The target is DNA-directed RNA polymerase subunit Rpo11 from Pyrobaculum aerophilum.

Target sequence: MSPVLRLEILKLDDKYLELKAKGETYTLFSPLVEYLSNDPDVEYVQFDVDHPLQENAYFKLKVKRGNPLEAIQRAVNAILSDLEELERGFFS

Starting binder: MSEEERIKAEAAIKAEEFARKLGELLGEGLDFKDAMNKLLKEIRKIIDSAKSEKEREYRERVMEYIFELNFEKLTEDFQELIDKVIGLA

This is the structural model for those sequences.
């Protein structure tokens, strides 16, 4: 349900990405931060949810090597692969 | 309505609850696989509490579609993120 999630790029350069997200955000960004924090090419990654009454969240990513898109793609691939493994093991 | 359509309709209604619970667990600080495993354990209990084999089969099929719908949603959301970043690259 893509209309629920709204993304706005606040800054993007060759090593840094900052974006604002609105909607149900933990299901997307919590695993993303978890997997990126274990990526050796990532300098830092941060995810902060605005005030509890707001649905705004801010995602910040800086990489040491490559670019932010490459790191995000690696993390997303790993997340979806792990999810496929969980489904396979549970439903046989 | 066919049985398959009934199963999918029930799954569509319950898929939002699954997603909400996942978000709550992740917001509480659980790692992704831990949060998913906790929800899957609850699902296993629901399936195993069925009082007949027919009910068990029904519950299992509903839960398969709930998971499938959430997988599709996550895939779509991740793809939207990737597309947004590419559009600015």

All structures and binding outcomes here are computed predictions, and none has been tested by experiment.

Trial 1 takes the starting binder as the template, the design to beat, and swaps Asp31 to Ser, Leu40 to Lys and Phe78 to Tyr. Asp31 lies against target Glu34, Leu40 against target Phe90, and Phe78 among target Leu28, Val76 and Ile79. In the model, the change seems to hurt. Lys40 and Tyr78 gain hydrogen bonds to the target backbone, but these may not repay the cost of placing a hydroxyl in the greasy site around binder position 78.

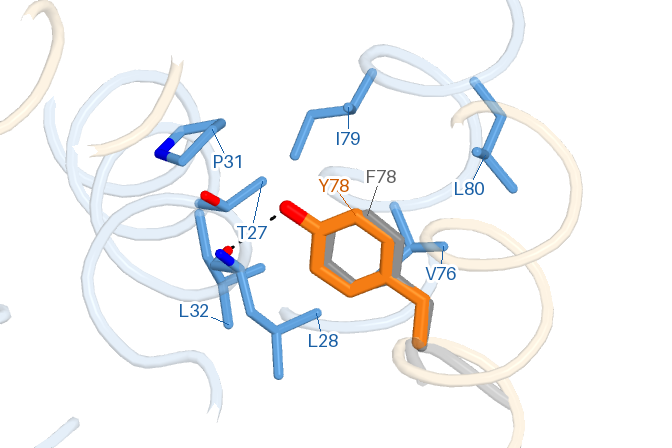
Phe78 to Tyr, with the old side chain gray, the new one orange, and target residues including Leu28, Val76 and Ile79 blue. Here and below, any dashes link polar atoms that lie close in one sampled model; a bond that most other predictions lack is treated as absent in the text.

Trial 2 swaps Glu16 to Ile, Asp31 to Tyr and Ile86 to Met. The originals respectively graze target Met1 and touch target Glu34 and Leu69. Predicted binding is on par with that of the template. Ile16 has no steady partner, while Tyr31 and Met86 keep the old ones. Removing the like-charge pairing with target Glu34 brings no net gain here.

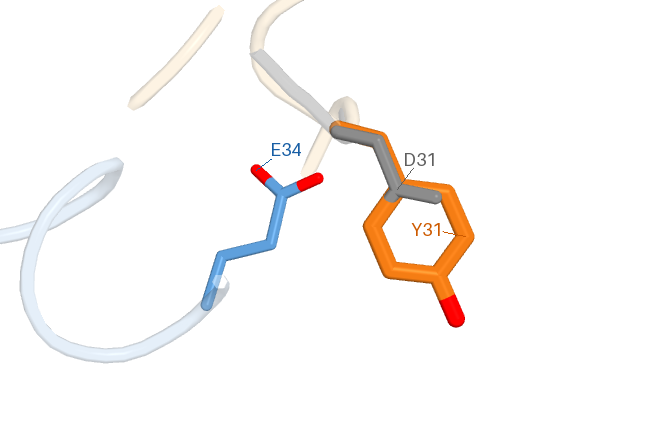
Asp31 to Tyr beside target Glu34.

Trial 3 swaps Phe78 to Leu, in the site lined by target Leu28, Val76 and Ile79, and Glu80 to Val, where the glutamate skims target Leu5 and Leu7. This binder is predicted to stick less well than the template. Val80 meets target Leu5, and Leu78 trades target Ile79 for Leu32 and Leu80. Together with trial 1, this suggests that phenylalanine fits the site best.

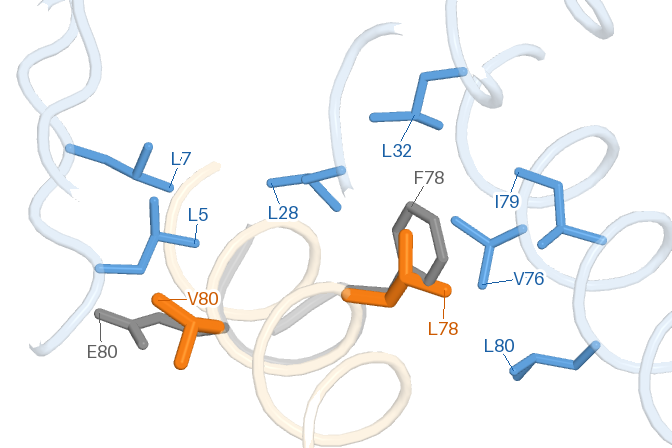
Phe78 to Leu and Glu80 to Val, with target Leu5, Leu28, Val76 and Ile79.

Trial 4 swaps Leu22 to Thr, Gly23 to Tyr and Val85 to Glu. Leu22 rests on target Thr27, Gly23 brushes the same patch, and Val85 touches target Leu17 and Leu69. The resulting binder is expected to grip far less firmly. Thr22 loses its contact, Tyr23 meets target Tyr26, Ser30 and Phe47, and Glu85 sits against target Ile9 and Leu69. A charge among those hydrocarbon side chains is a plausible culprit.

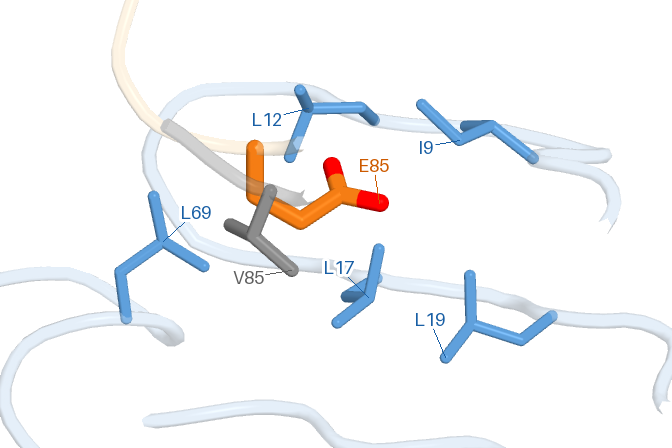
Val85 to Glu among target Ile9, Leu17 and Leu69.

Trial 5 swaps Asn37 to Val, Leu40 to Tyr and Glu64 to Ala. Asn37 grazes target Leu86, and the others touch target Phe90 and Phe91. The prediction in short: likely worse binding. Each new residue packs against the same partner, but binder Met36 and Ile43 lose target Leu86 and Phe90, perhaps because the bulky tyrosine displaces its neighbors.

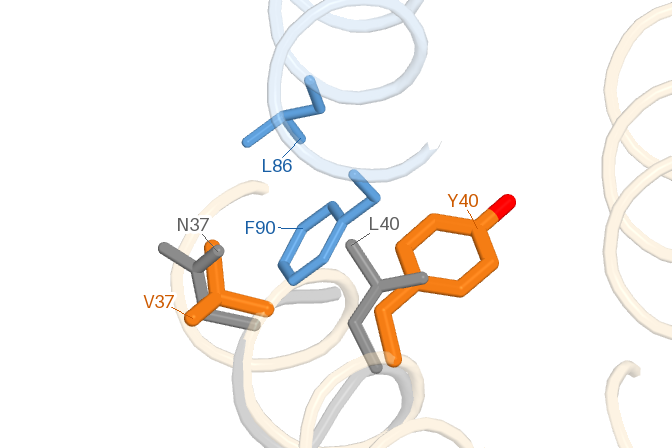
Leu40 to Tyr and Asn37 to Val, with target Leu86 and Phe90.

Trial 6 swaps Lys73 to Tyr, Glu76 to Tyr and Val85 to Ile. Only Val85 starts with steady partners, target Leu17 and Leu69. Computed affinity holds. Tyr73 reaches target Met1, Tyr76 stays free, and Ile85 meets target Leu19. Isoleucine probably suits this site because it is branched and nonpolar, like valine.

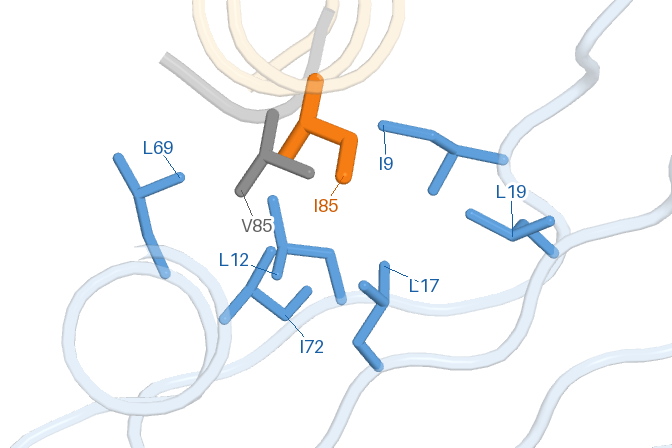
Val85 to Ile among target Leu17, Leu19 and Leu69.

Trial 7 swaps Leu40 to Asp and Leu88 to Tyr. Leu40 touches target Phe90, while Leu88 has no lasting contact. The change seems to do nothing to predicted binding. Tyr88 gains target Ile9 and Leu12, and Asp40 still meets target Phe90. Binder position 40 may tolerate a charge, or the two effects may cancel.

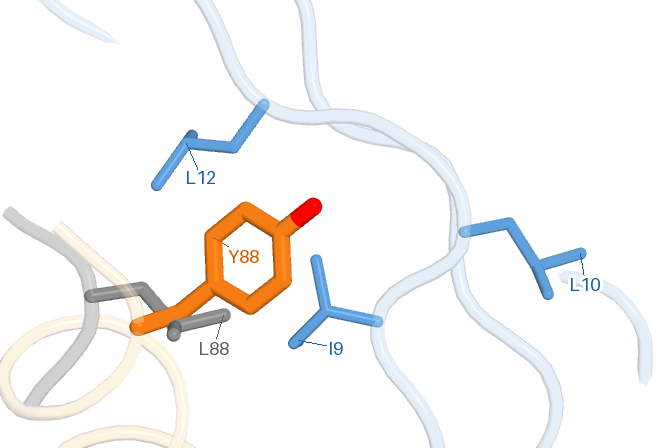
Leu88 to Tyr near target Ile9, Leu10 and Leu12.

Trial 8 swaps Leu40 to Val and Ile43 to Val, both on target Phe90, and Ile86 to Met, on target Leu69. Modeled binding is level with the template's. All three keep their partners, suggesting that these spots accept nonpolar side chains of somewhat different shapes.

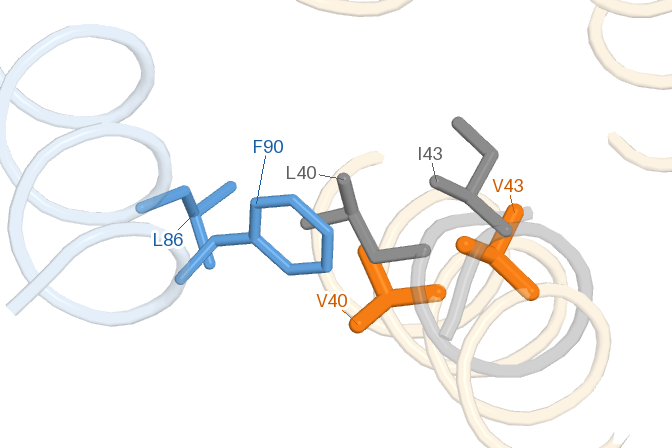
Leu40 to Val and Ile43 to Val, with target Leu86 and Phe90.

Trial 9 swaps Leu40 to Val, Arg44 to Trp and Asp77 to Met. The first two touch target Phe90, with Arg44 also hydrogen bonding to its backbone, and Asp77 touches target Leu5. This binder is predicted to stick about as well as the template. Val40 keeps its contact, Trp44 keeps the bond, and Met77 shifts to target Thr27 and Leu28. Binder Leu22 and Leu26 lose target Thr27, possibly offsetting any gain.

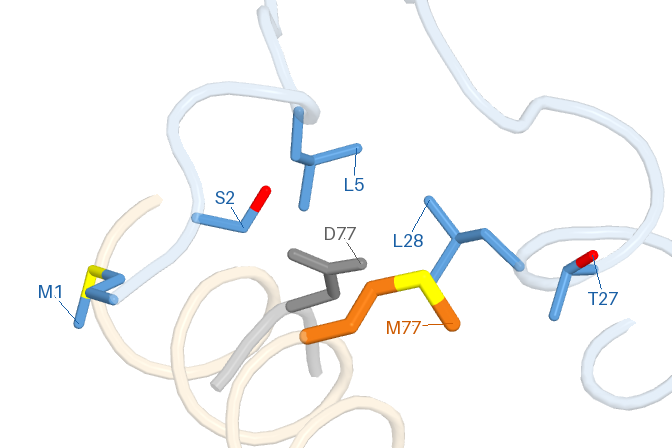
Asp77 to Met, with target Leu5, Thr27 and Leu28.

Trial 10 swaps Ala19 to Gly, Phe67 to Leu and Lys84 to Val. Ala19 skims target Thr27, Phe67 touches target Leu83, Glu87 and Phe91, and Lys84 lies on target Leu7 and Ile9. The swaps yield a binder expected to grip slightly more firmly, and it becomes the template. Leu67 settles on target Phe90 and Phe91, while Gly19 and Val84 keep the old partners. Valine may suit that nonpolar target strand better than lysine, though no swap can be credited alone.

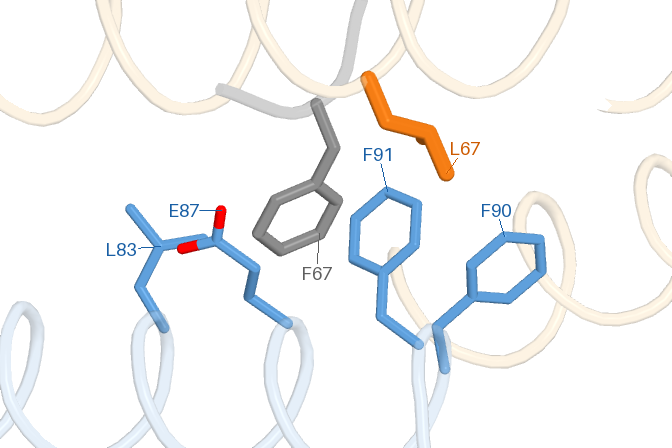
Phe67 to Leu, with target Leu83, Glu87, Phe90 and Phe91.

Trial 11 swaps Asn70 to Ile, Leu81 to Tyr and Val85 to Tyr. Asn70 has no steady partner, Leu81 touches target Leu7 and Leu32, and Val85 touches target Leu69. The short version of the prediction: likely far worse binding. Ile70 stays free, but both tyrosines gain neighbors, including target Phe29 and Phe59 for Tyr81 and target Leu12 and Pro68 for Tyr85. Extra contacts can signal crowding, and these polar-tipped rings are probably too large.

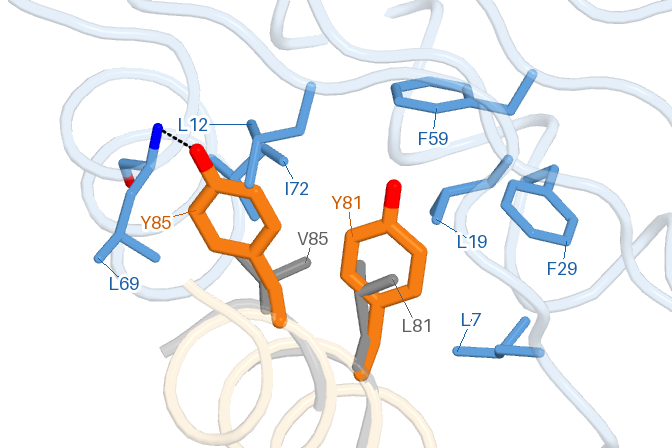
Leu81 to Tyr and Val85 to Tyr among target Leu7, Leu12, Phe29, Phe59 and Leu69.

Trial 12 swaps Gly27 to Lys and Asp31 to Ser. Gly27 brushes target Tyr26, and Asp31 sits against the similarly charged target Glu34. Predicted affinity increases, and both swaps join the template. Lys27 lies along target Tyr26, Ser31 only skims target Glu34, and binder Lys33 and Lys73 form salt bridges with target Asp82 and Glu24. Added packing and reduced repulsion may both contribute, although removing Asp31 brought no net gain in trials 1 and 2.

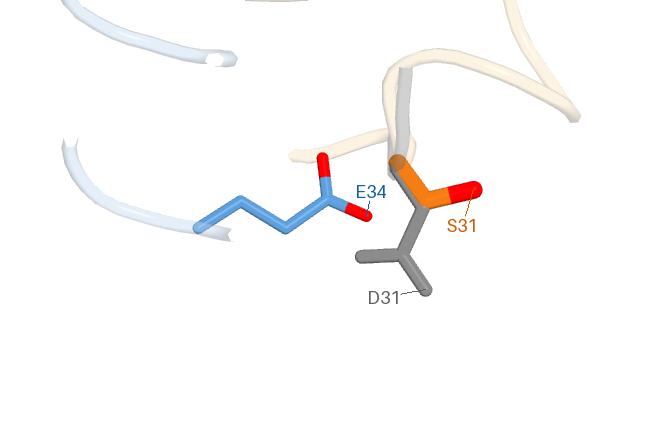
Asp31 to Ser beside target Glu34.

Trial 13 swaps Ser31 to Gly, Lys33 to Val and Asn37 to Gln. Lys33 pairs with target Asp82, while the others graze target Glu34 and Leu86. In the model, the change seems to make little difference. Gly31 remains marginal, Val33 touches target Asp82 without a salt bridge, and Gln37 rests on target Leu86. The bridge may be worth little, as is common at protein surfaces.

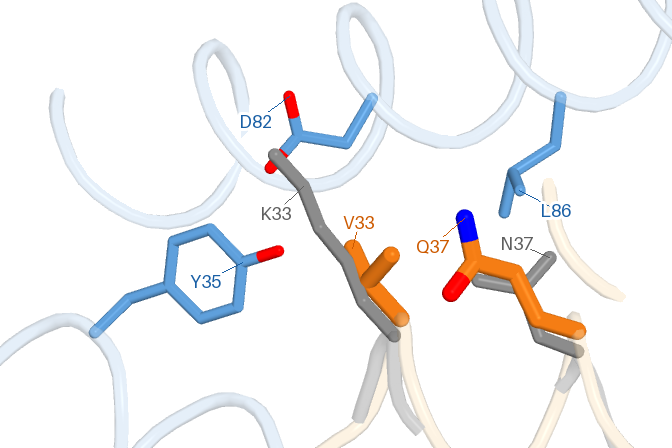
Lys33 to Val and Asn37 to Gln, with target Tyr35, Asp82 and Leu86.

Trial 14 swaps Leu40 to Phe and Leu81 to Trp. Leu40 touches target Leu86 and Phe90, and Leu81 touches target Leu7, Leu32 and Ile72. Predicted binding is far worse than the template's. Phe40 keeps the same partners, while Trp81 extends to target Leu19, Leu28, Phe29 and Phe59, as tyrosine did. The parallel suggests overfilling at binder position 81, though the ring at 40 may also cost something.

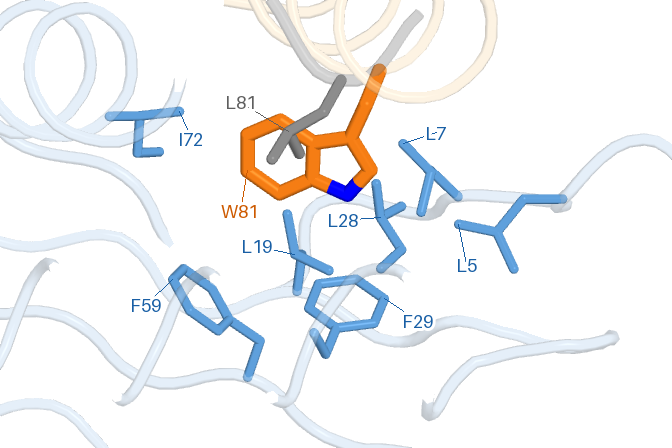
Leu81 to Trp among target Leu7, Leu19, Phe29, Phe59 and Ile72.

Trial 15 swaps Gly19 to Thr, Ile43 to Phe and Arg44 to Val. Gly19 skims target Thr27, and the others touch target Phe90. This binder is expected to stick as well as the template. Thr19 makes only glancing contact, and Phe43 and Val44 stay on target Phe90, which seems undemanding about shape on this side.

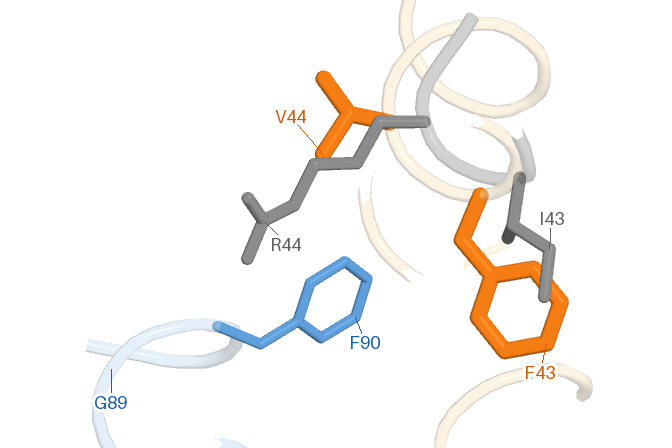
Arg44 to Val and Ile43 to Phe, with target Gly89 and Phe90.

Trial 16 swaps Arg44 to Ile, Ile47 to Val and Ala89 to Phe. Arg44 rests on target Phe90, Ile47 grazes it, and Ala89 grazes target Leu69. The modeled binder grips about as firmly as the template. Ile44 keeps its contact, Val47 has none, and Phe89 covers target Leu12, Pro68 and Leu69. Packing by a terminal residue may add little because chain ends tend to be mobile.

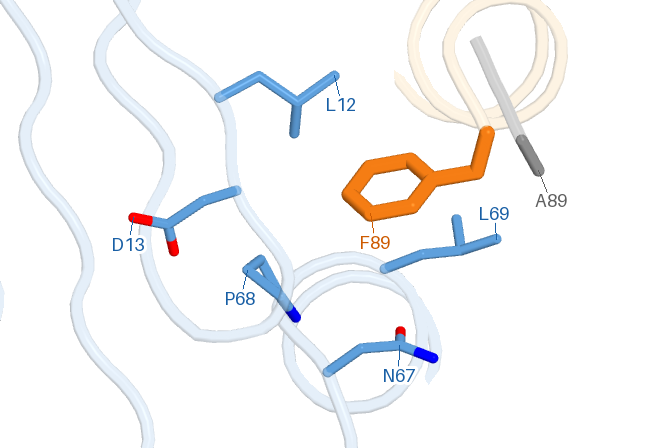
Ala89 to Phe near target Leu12, Pro68 and Leu69.

Trial 17 swaps Glu16 to Tyr and Ile47 to Phe. Glu16 hydrogen bonds to the backbone of target Met1, and Ile47 brushes target Phe90. The prediction in brief: likely no change. Tyr16 loses the bond and Phe47 finds no steady partner, so both positions appear peripheral.

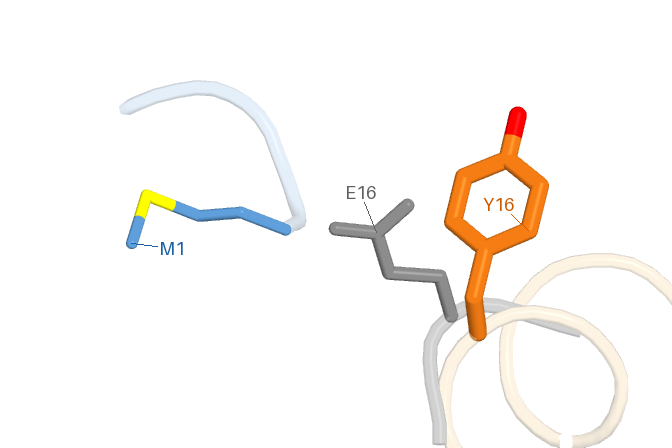
Glu16 to Tyr near target Met1.

Trial 18 swaps Glu64 to Met, Lys73 to Arg and Val84 to Ile. Glu64 touches target Phe91, Lys73 touches target Ser2 and pairs with target Glu24, and Val84 touches target Leu7. Predicted affinity holds. Met64 adds target Phe90, Arg73 drops the salt bridge, and Ile84 stays on target Leu7. Small gains and losses may balance.

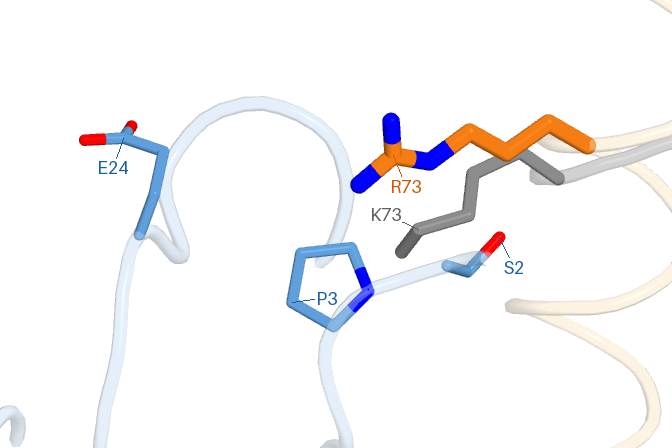
Lys73 to Arg, with target Ser2, Pro3 and Glu24.

Trial 19 swaps Lys27 to Asn, Ser31 to Arg and Ile82 to Tyr. Lys27 lies on target Tyr26, Ser31 skims target Glu34, and Ile82 touches target Ile72, Gln73 and Val76. The change seems to help predicted binding, and all three swaps are kept. Asn27 hydrogen bonds to target Tyr26, Arg31 lies against target Glu34, and Tyr82 rests on target Gln73 and Val76. The new bond and a positive charge near the glutamate are plausible contributors, though neither is tested alone.

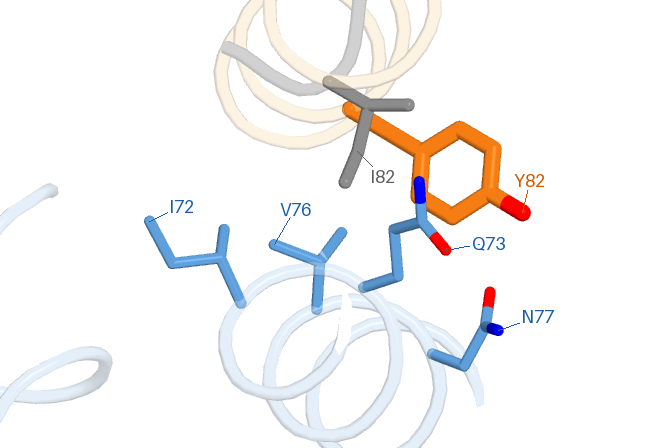
Ile82 to Tyr, with target Ile72, Gln73, Val76 and Asn77.

The best design combines trials 10, 12 and 19. It carries Gly19, Asn27, Arg31, Leu67, Tyr82 and Val84, and is predicted to bind far better than the start, with a confidently modeled interface.

Best binder: MSEEERIKAEAAIKAEEFGRKLGELLNEGLRFKDAMNKLLKEIRKIIDSAKSEKEREYRERVMEYILELNFEKLTEDFQELYDVVIGLA

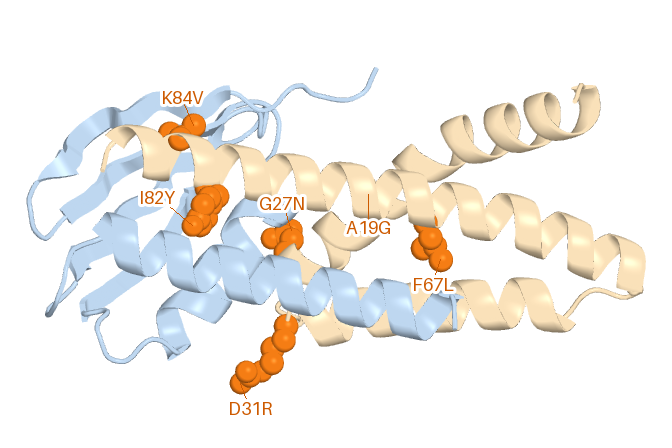
The whole complex, with the target pale blue, the binder pale orange, and side chains that differ from the start as orange spheres.

For this target, the predictions favor a closely fitted nonpolar core on the binder's third helix: phenylalanine at 78, leucine at 81, and valine or isoleucine at 85. Binder Leu26, Phe32 and Phe71 also carry much of the packing, though they are never varied. Around target Phe90 and Phe91, leucines serve well at binder positions 40 and 67, while 43 and 44 accept varied side chains.

At the rim, the favored combination is a hydrogen-bonding residue at binder position 27 for target Tyr26, a positive residue at 31 facing target Glu34, and tyrosine at 82 against target Gln73 and Val76. Because the swaps come in groups, these preferences are inferences. With that caution, the predictions argue against tyrosine or leucine at binder position 78, aromatic rings at 40, and above all large rings at 81 or 85 and a negative charge at 85.